Designing a minibinder against a Lactiplantibacillus prebacteriocin

The target is a prebacteriocin from Lactiplantibacillus, or possibly one domain of it. Its binding site is largely helical, with aromatic and aliphatic side chains among polar and charged ones.

Target sequence: MTKENDIVMVTKLTNQLSVAYKAAEDAEDQDLQALLLKNATALNNDQPYVEVVTALSHDVSEYYIKHHHVSDEVMAIYQSIQADVKAGKVDDKALRRWNLAVGLVMAPVMFGGC

Starting binder, 74 residues: SMKEIIEKALEIYKKNNPESYKEFKEVYEDIKNKSPKELANFMMLLVEHAGDPPSLEDAYDELDELYEELKELL

This is the structural model for those sequences.
Amino acid sequence: MTKENDIVMVTKLTNQLSVAYKAAEDAEDQDLQALLLKNATALNNDQPYVEVVTALSHDVSEYYIKHHHVSDEVMAIYQSIQADVKAGKVDDKALRRWNLAVGLVMAPVMFGGC
Amino acid sequence: SMKEIIEKALEIYKKNNPESYKEFKEVYEDIKNKSPKELANFMMLLVEHAGDPPSLEDAYDELDELYEELKELL
Repeated sequence: MTKENDIVMVTKLTNQLSVAYKAAEDAEDQDLQALLLKNATALNNDQPYVEVVTALSHDVSEYYIKHHHVSDEVMAIYQSIQADVKAGKVDDKALRRWNLAVGLVMAPVMFGGC
Repeated sequence: SMKEIIEKALEIYKKNNPESYKEFKEVYEDIKNKSPKELANFMMLLVEHAGDPPSLEDAYDELDELYEELKELL
């Protein structure tokens, strides 16, 4: 079952991916088109928001390392997700700890999140 | 300066994820003399791609504080 905020965040990310995809298409950037389409498809197939954001972050980082550049539209997605995490709309422990927990997170969280 | 903040962040990243550090260092050397916007984008992506756990939670908070400091220079 999806809460209203979850529906809003999924819809927002879907729209942001579409905007970024169009910009990548106009720039004839096939690598960026592919990664954006992959992640938009995952979101449309009801993969959990946190899993899609994590995969997107990985794919964008690989793209950036290869191309040394990233579009404004993709950076706007990052800024939007960071704002949602800071506002408590996304479980920031799952986002950071999912990237951290590829190898397991053991630290207590009693002091996290001022 | 933005470069000083970013180079400090790169040292933190190196300690926590030396494999990815080499790749991000190559990007930094290519973009370090470009616009402040390119430096800010680099820093944001470095912070978000914070390498392997399990020690990275503390490093992420430290990197995020440096990113907030860098944003004040923009």

All structures and outcomes here are computed predictions, with no experimental measurement behind them. Each candidate is made from, and compared with, the baseline, meaning the best design so far.

Q: What happens with Leu45Ile and Asp52His, both in binder helix 3?

A: The pair is predicted to boost binding and becomes the baseline. Ile45 keeps leucine's contacts with target Tyr64, Val70 and Met75 but loses Tyr78. Asp52 has no steady partner, whereas His52 rests against target Thr54, Ser57 and His58 and hydrogen-bonds to Ser57. This polar foothold plausibly helps, though neither mutation is tested alone.

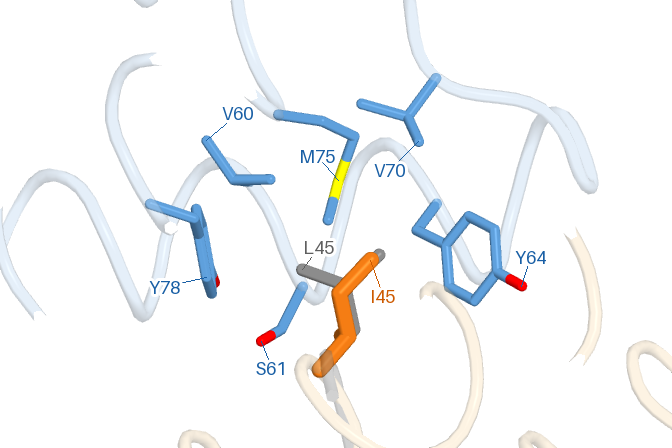
Leu45Ile near target Tyr64, Val70, Met75 and Tyr78, with the old side chain gray, the new one orange and target residues blue. In every panel, a dashed line is a polar contact in that particular model; the text follows the consensus of the predictions, so the two can differ.

Q: How do Asp30Glu in helix 2 and Lys37Glu in helix 3 fare?

A: The predicted effect is strongly negative. Glu30 preserves the hydrogen bond to target His68, but position 37 loses its salt bridge to target Asp72, and the binder shifts. Reversing that charge is a likely cost, although the longer Glu30 may contribute.

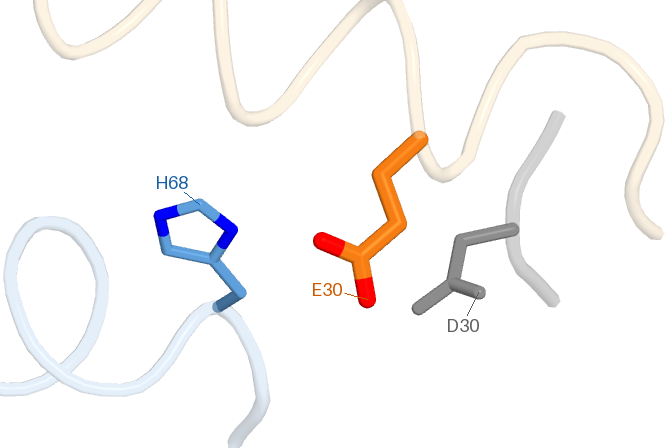
Asp30Glu beside target His68.

Q: What if helix 3 takes Phe42Leu and His49Leu?

A: This candidate is far inferior by the score. In the baseline, Phe42 lies against target Tyr64, while binder His49 hydrogen-bonds to target Ser61. Leucine offers neither a ring nor a polar group, which may matter, but the candidate cannot be placed reliably enough to check.

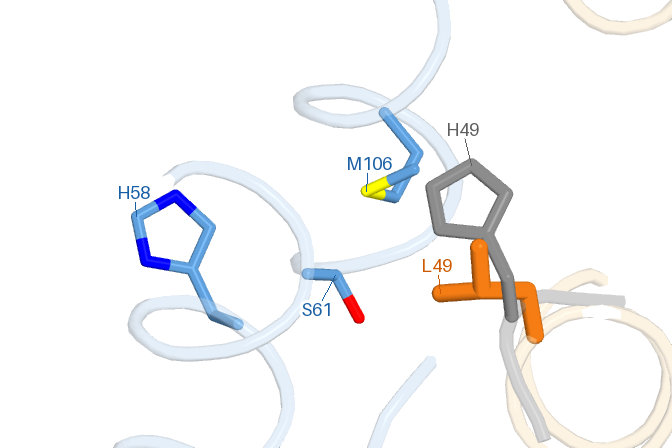
His49Leu near target His58, Ser61 and Met106.

Q: What follows from Glu23Asp in helix 2 with Lys37Gly in helix 3?

A: They are expected to reduce affinity. Asp23 still touches target Ile65, but glycine cannot pair with target Asp72. This candidate and the one with Lys37Glu both point to a useful salt bridge, though each has a companion mutation.

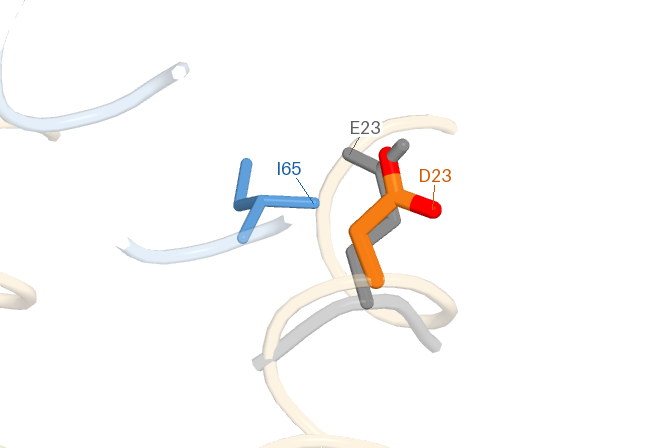
Glu23Asp beside target Ile65.

Q: How does Val27Ile in helix 2 combine with Tyr67Leu in helix 4?

A: The combination is computed to be highly unfavorable. Like valine, Ile27 meets target Tyr64, Ile65 and His68, while position 67 only grazes target Gln82 before and after. The binder moves, however, and its Asp30 no longer nestles against target His68, suggesting little room for isoleucine's extra carbon.

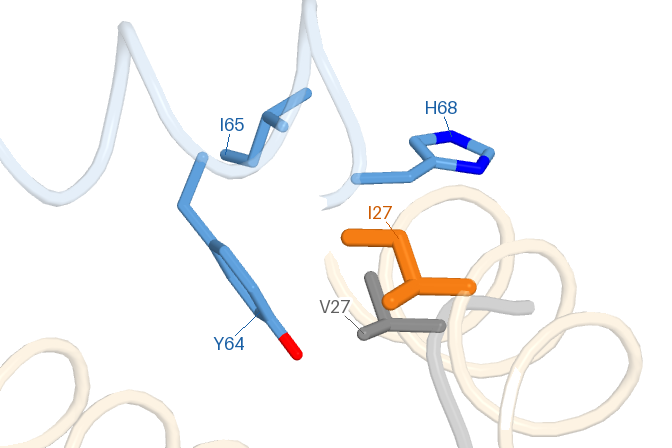
Val27Ile among target Tyr64, Ile65 and His68.

Q: And if Val27Ile comes with Tyr60Gln in helix 4?

A: This pair is predicted to diminish binding sharply. Ile27 keeps the same neighbors, position 60 trades target Arg96 for a hydrogen bond to Asn99, and the binder shifts. Val27Ile is the shared suspect, but it is not isolated.

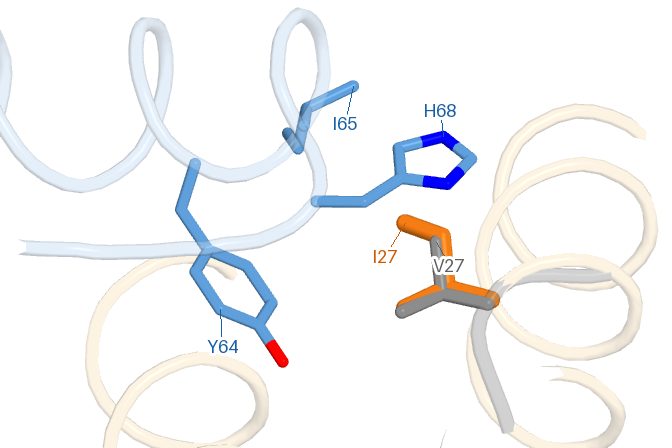
Val27Ile near target Tyr64, Ile65 and His68, with the old binder laid onto the new pose.

Q: What do Glu23Tyr and Glu26Trp do in helix 2?

A: Their predicted effect is negative and large. Glu23 ordinarily leans on target Ile65, and Glu26 just brushes target His68. The bulky rings may be hard to accommodate, but the modelled complex is too uncertain to show a cause.

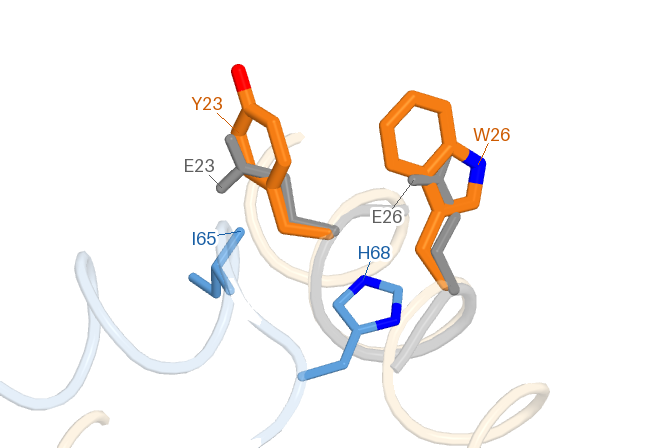
Glu23Tyr and Glu26Trp laid onto the earlier design's pose, near target Ile65 and His68.

Q: What comes of His52Arg alone, at the end of helix 3?

A: It is about level by the score, so histidine stays. Arg52 still contacts target Ser57 and His58, and it hydrogen-bonds to the backbone of Thr54 instead of to Ser57. One polar attachment appears to substitute for another.

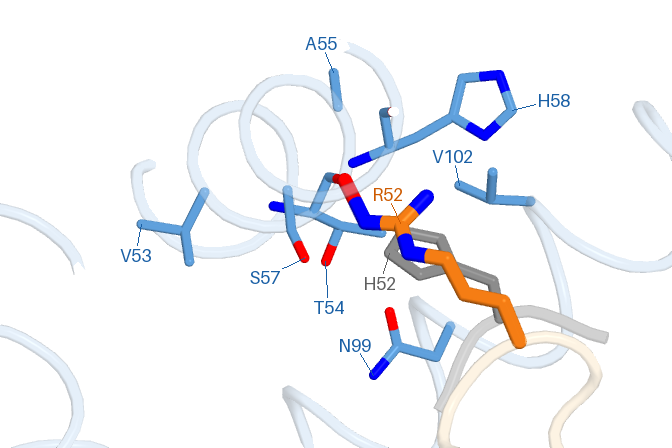
His52Arg near target Thr54, Ser57 and His58.

Q: How does Pro53Glu, in the loop after helix 3, compare?

A: It is expected to enhance affinity greatly and joins the baseline. Proline hardly reaches target Leu100, and Glu53 has no lasting target contact, so the benefit seems indirect. Binder Glu48 gains a salt bridge to target Arg96. Binder His52 moves its hydrogen bond from target Ser57 to Thr54 and exchanges His58 for Leu95. Removing proline's backbone constraint may let these neighbors settle differently.

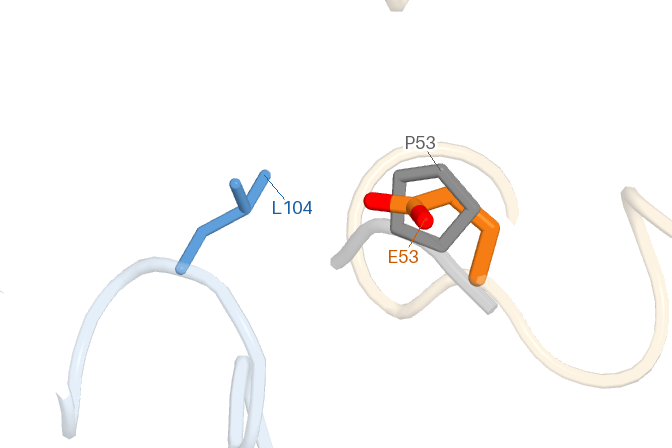
Pro53Glu near target Leu104.

Q: What about Val27Met in helix 2 with Pro54Trp in helix 4?

A: The candidate is markedly inferior by the score. Val27 fits against target Tyr64, Ile65 and His68, while binder Pro54 skims target Ala101. No dependable arrangement emerges after mutation, so crowding by either larger side chain remains a guess.

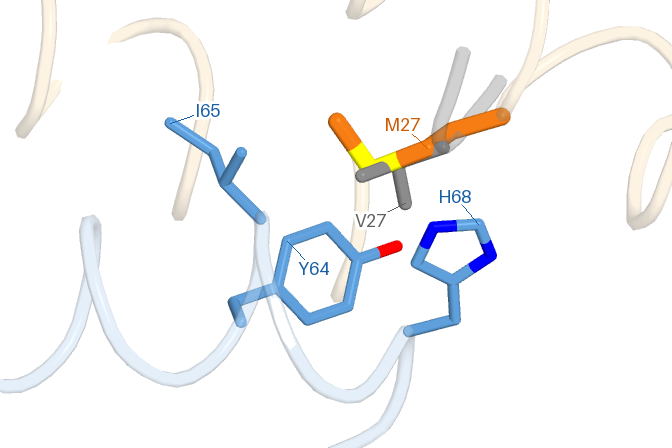
Val27Met near target Tyr64, Ile65 and His68.

Q: What is the effect of His52Asn?

A: It is computed to be unfavorable. The baseline's His52 sits among target Val53, Thr54, Ser57 and Leu95, hydrogen-bonding to Thr54, Arg96 and the Leu95 backbone. Asn52 instead bonds to target Ser57 and Asn99 and touches His58. Since arginine is tolerated on the earlier baseline, size may matter alongside polarity.

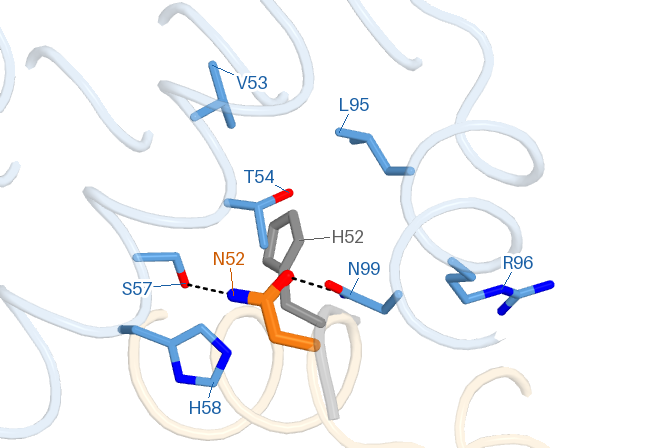
His52Asn near target Thr54, Ser57, Leu95 and Asn99.

Q: How does helix 3 respond to Met44Phe?

A: The mutation is expected to reduce affinity greatly. Both side chains touch target Met75, Tyr78, Gln79 and Gln82, yet the binder shifts, losing its salt bridge to target Arg96 and hydrogen bond to target Thr54. A rigid ring probably cannot follow this surface as flexible methionine does.

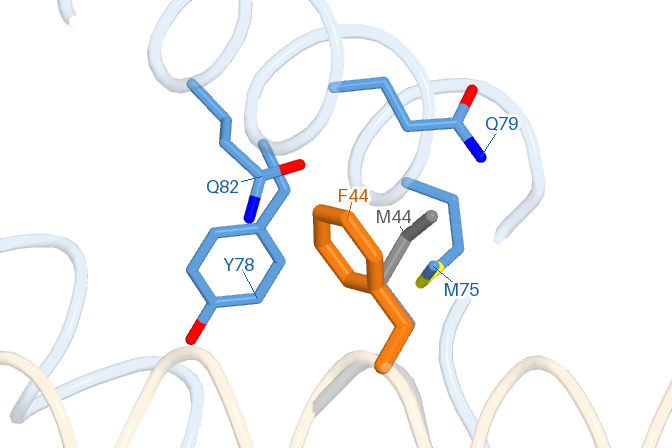
Met44Phe near target Met75, Tyr78, Gln79 and Gln82, with the old binder laid onto the new pose.

Q: What does Glu26Leu do in helix 2?

A: The predicted effect is roughly neutral, and Glu26 stays. Either residue scarcely reaches target His68, consistent with a peripheral position.

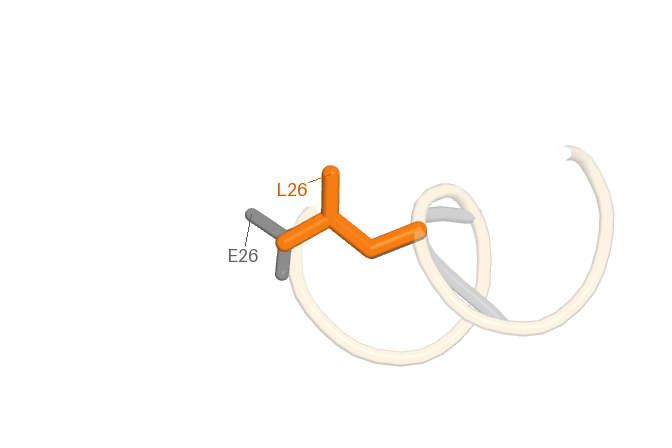
Glu26Leu, with no target residue close enough to draw.

Q: How do Lys37Arg and Glu48Trp fare in helix 3?

A: Together they are predicted to diminish binding. Arg37 maintains the salt bridge to target Asp72. Trp48 keeps target Tyr78 and adds Leu56, Ser57, Val60 and Val74, but forfeits the Arg96 salt bridge. The added packing may not repay that loss, though neither mutation is tested alone.

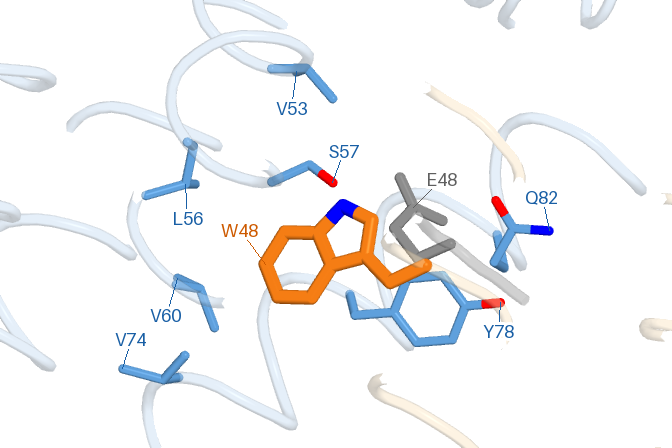
Glu48Trp near target Leu56, Ser57, Val60, Val74 and Tyr78.

Q: What happens with Val27Trp alone?

A: It is computed to be severely unfavorable. Valine's place against target Tyr64, Ile65 and His68 gives way to a complex too uncertain to interpret. Limited space would explain this and fit the isoleucine and methionine candidates too.

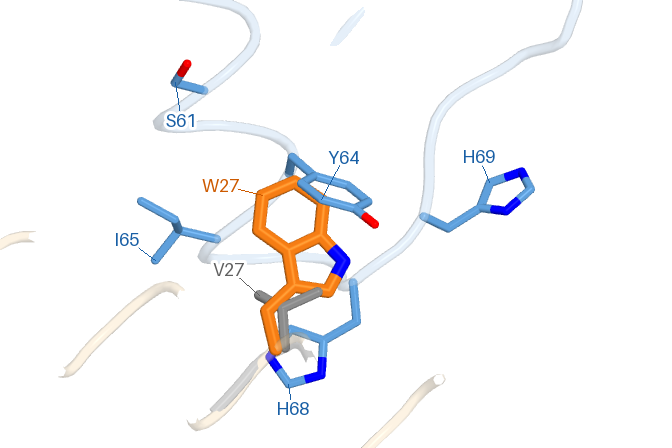
Val27Trp laid onto the earlier design's pose, near target Tyr64, Ile65 and His68.

Q: What follows from Phe42Val in helix 3 and Glu53Leu in the adjoining loop?

A: The pair is far inferior by the score. Val42 still meets target Tyr64, and position 53 remains without a steady partner, but the binder shifts and loses the salt bridge to target Arg96 and hydrogen bond to target Thr54. Either the missing ring or the more hydrophobic loop could be responsible.

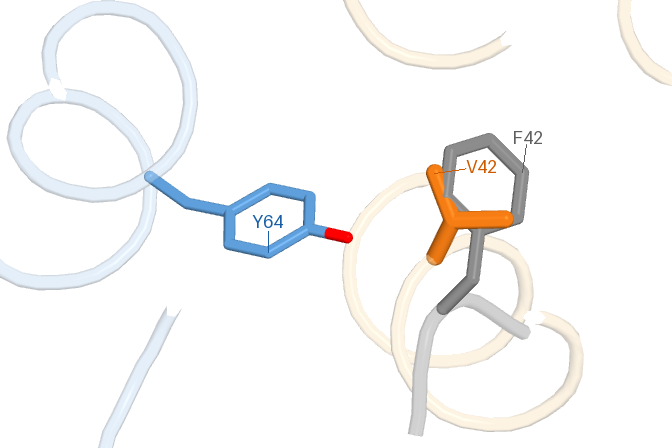
Phe42Val beside target Tyr64.

The best design carries Leu45Ile, Asp52His and Pro53Glu. It is far superior to the start by the score, with a confidently predicted interface.

Final sequence: SMKEIIEKALEIYKKNNPESYKEFKEVYEDIKNKSPKELANFMMILVEHAGHEPSLEDAYDELDELYEELKELL

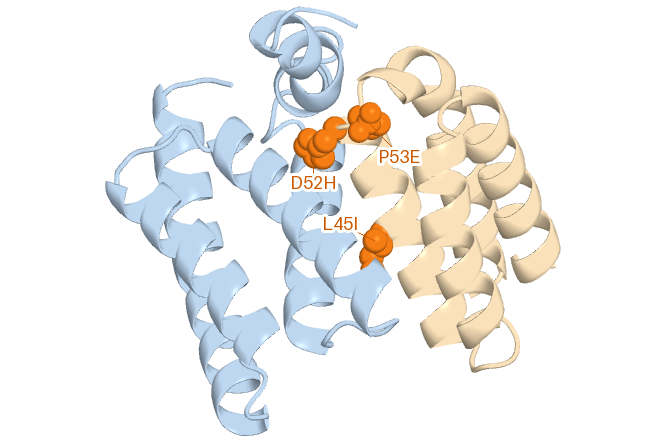
The final complex, with the target pale blue, the binder pale orange and Leu45Ile, Asp52His and Pro53Glu as orange spheres.

The predictions favor a closely fitted hydrophobic center: small Val27 against target Tyr64, Ile65 and His68, the binder's Phe42 and Ile45 against target Tyr64, and flexible Met44 over target Met75 and Tyr78. Around it, they favor Asp30 bonding to target His68, a positive residue at 37 for target Asp72, binder Glu48 for target Arg96, and a sizable polar residue at 52, followed by glutamate rather than proline in the loop. They argue against enlarging binder position 27, placing phenylalanine at 44 or shrinking 52 and, less directly, against losing the charges at 37 and 48 or the ring at 42.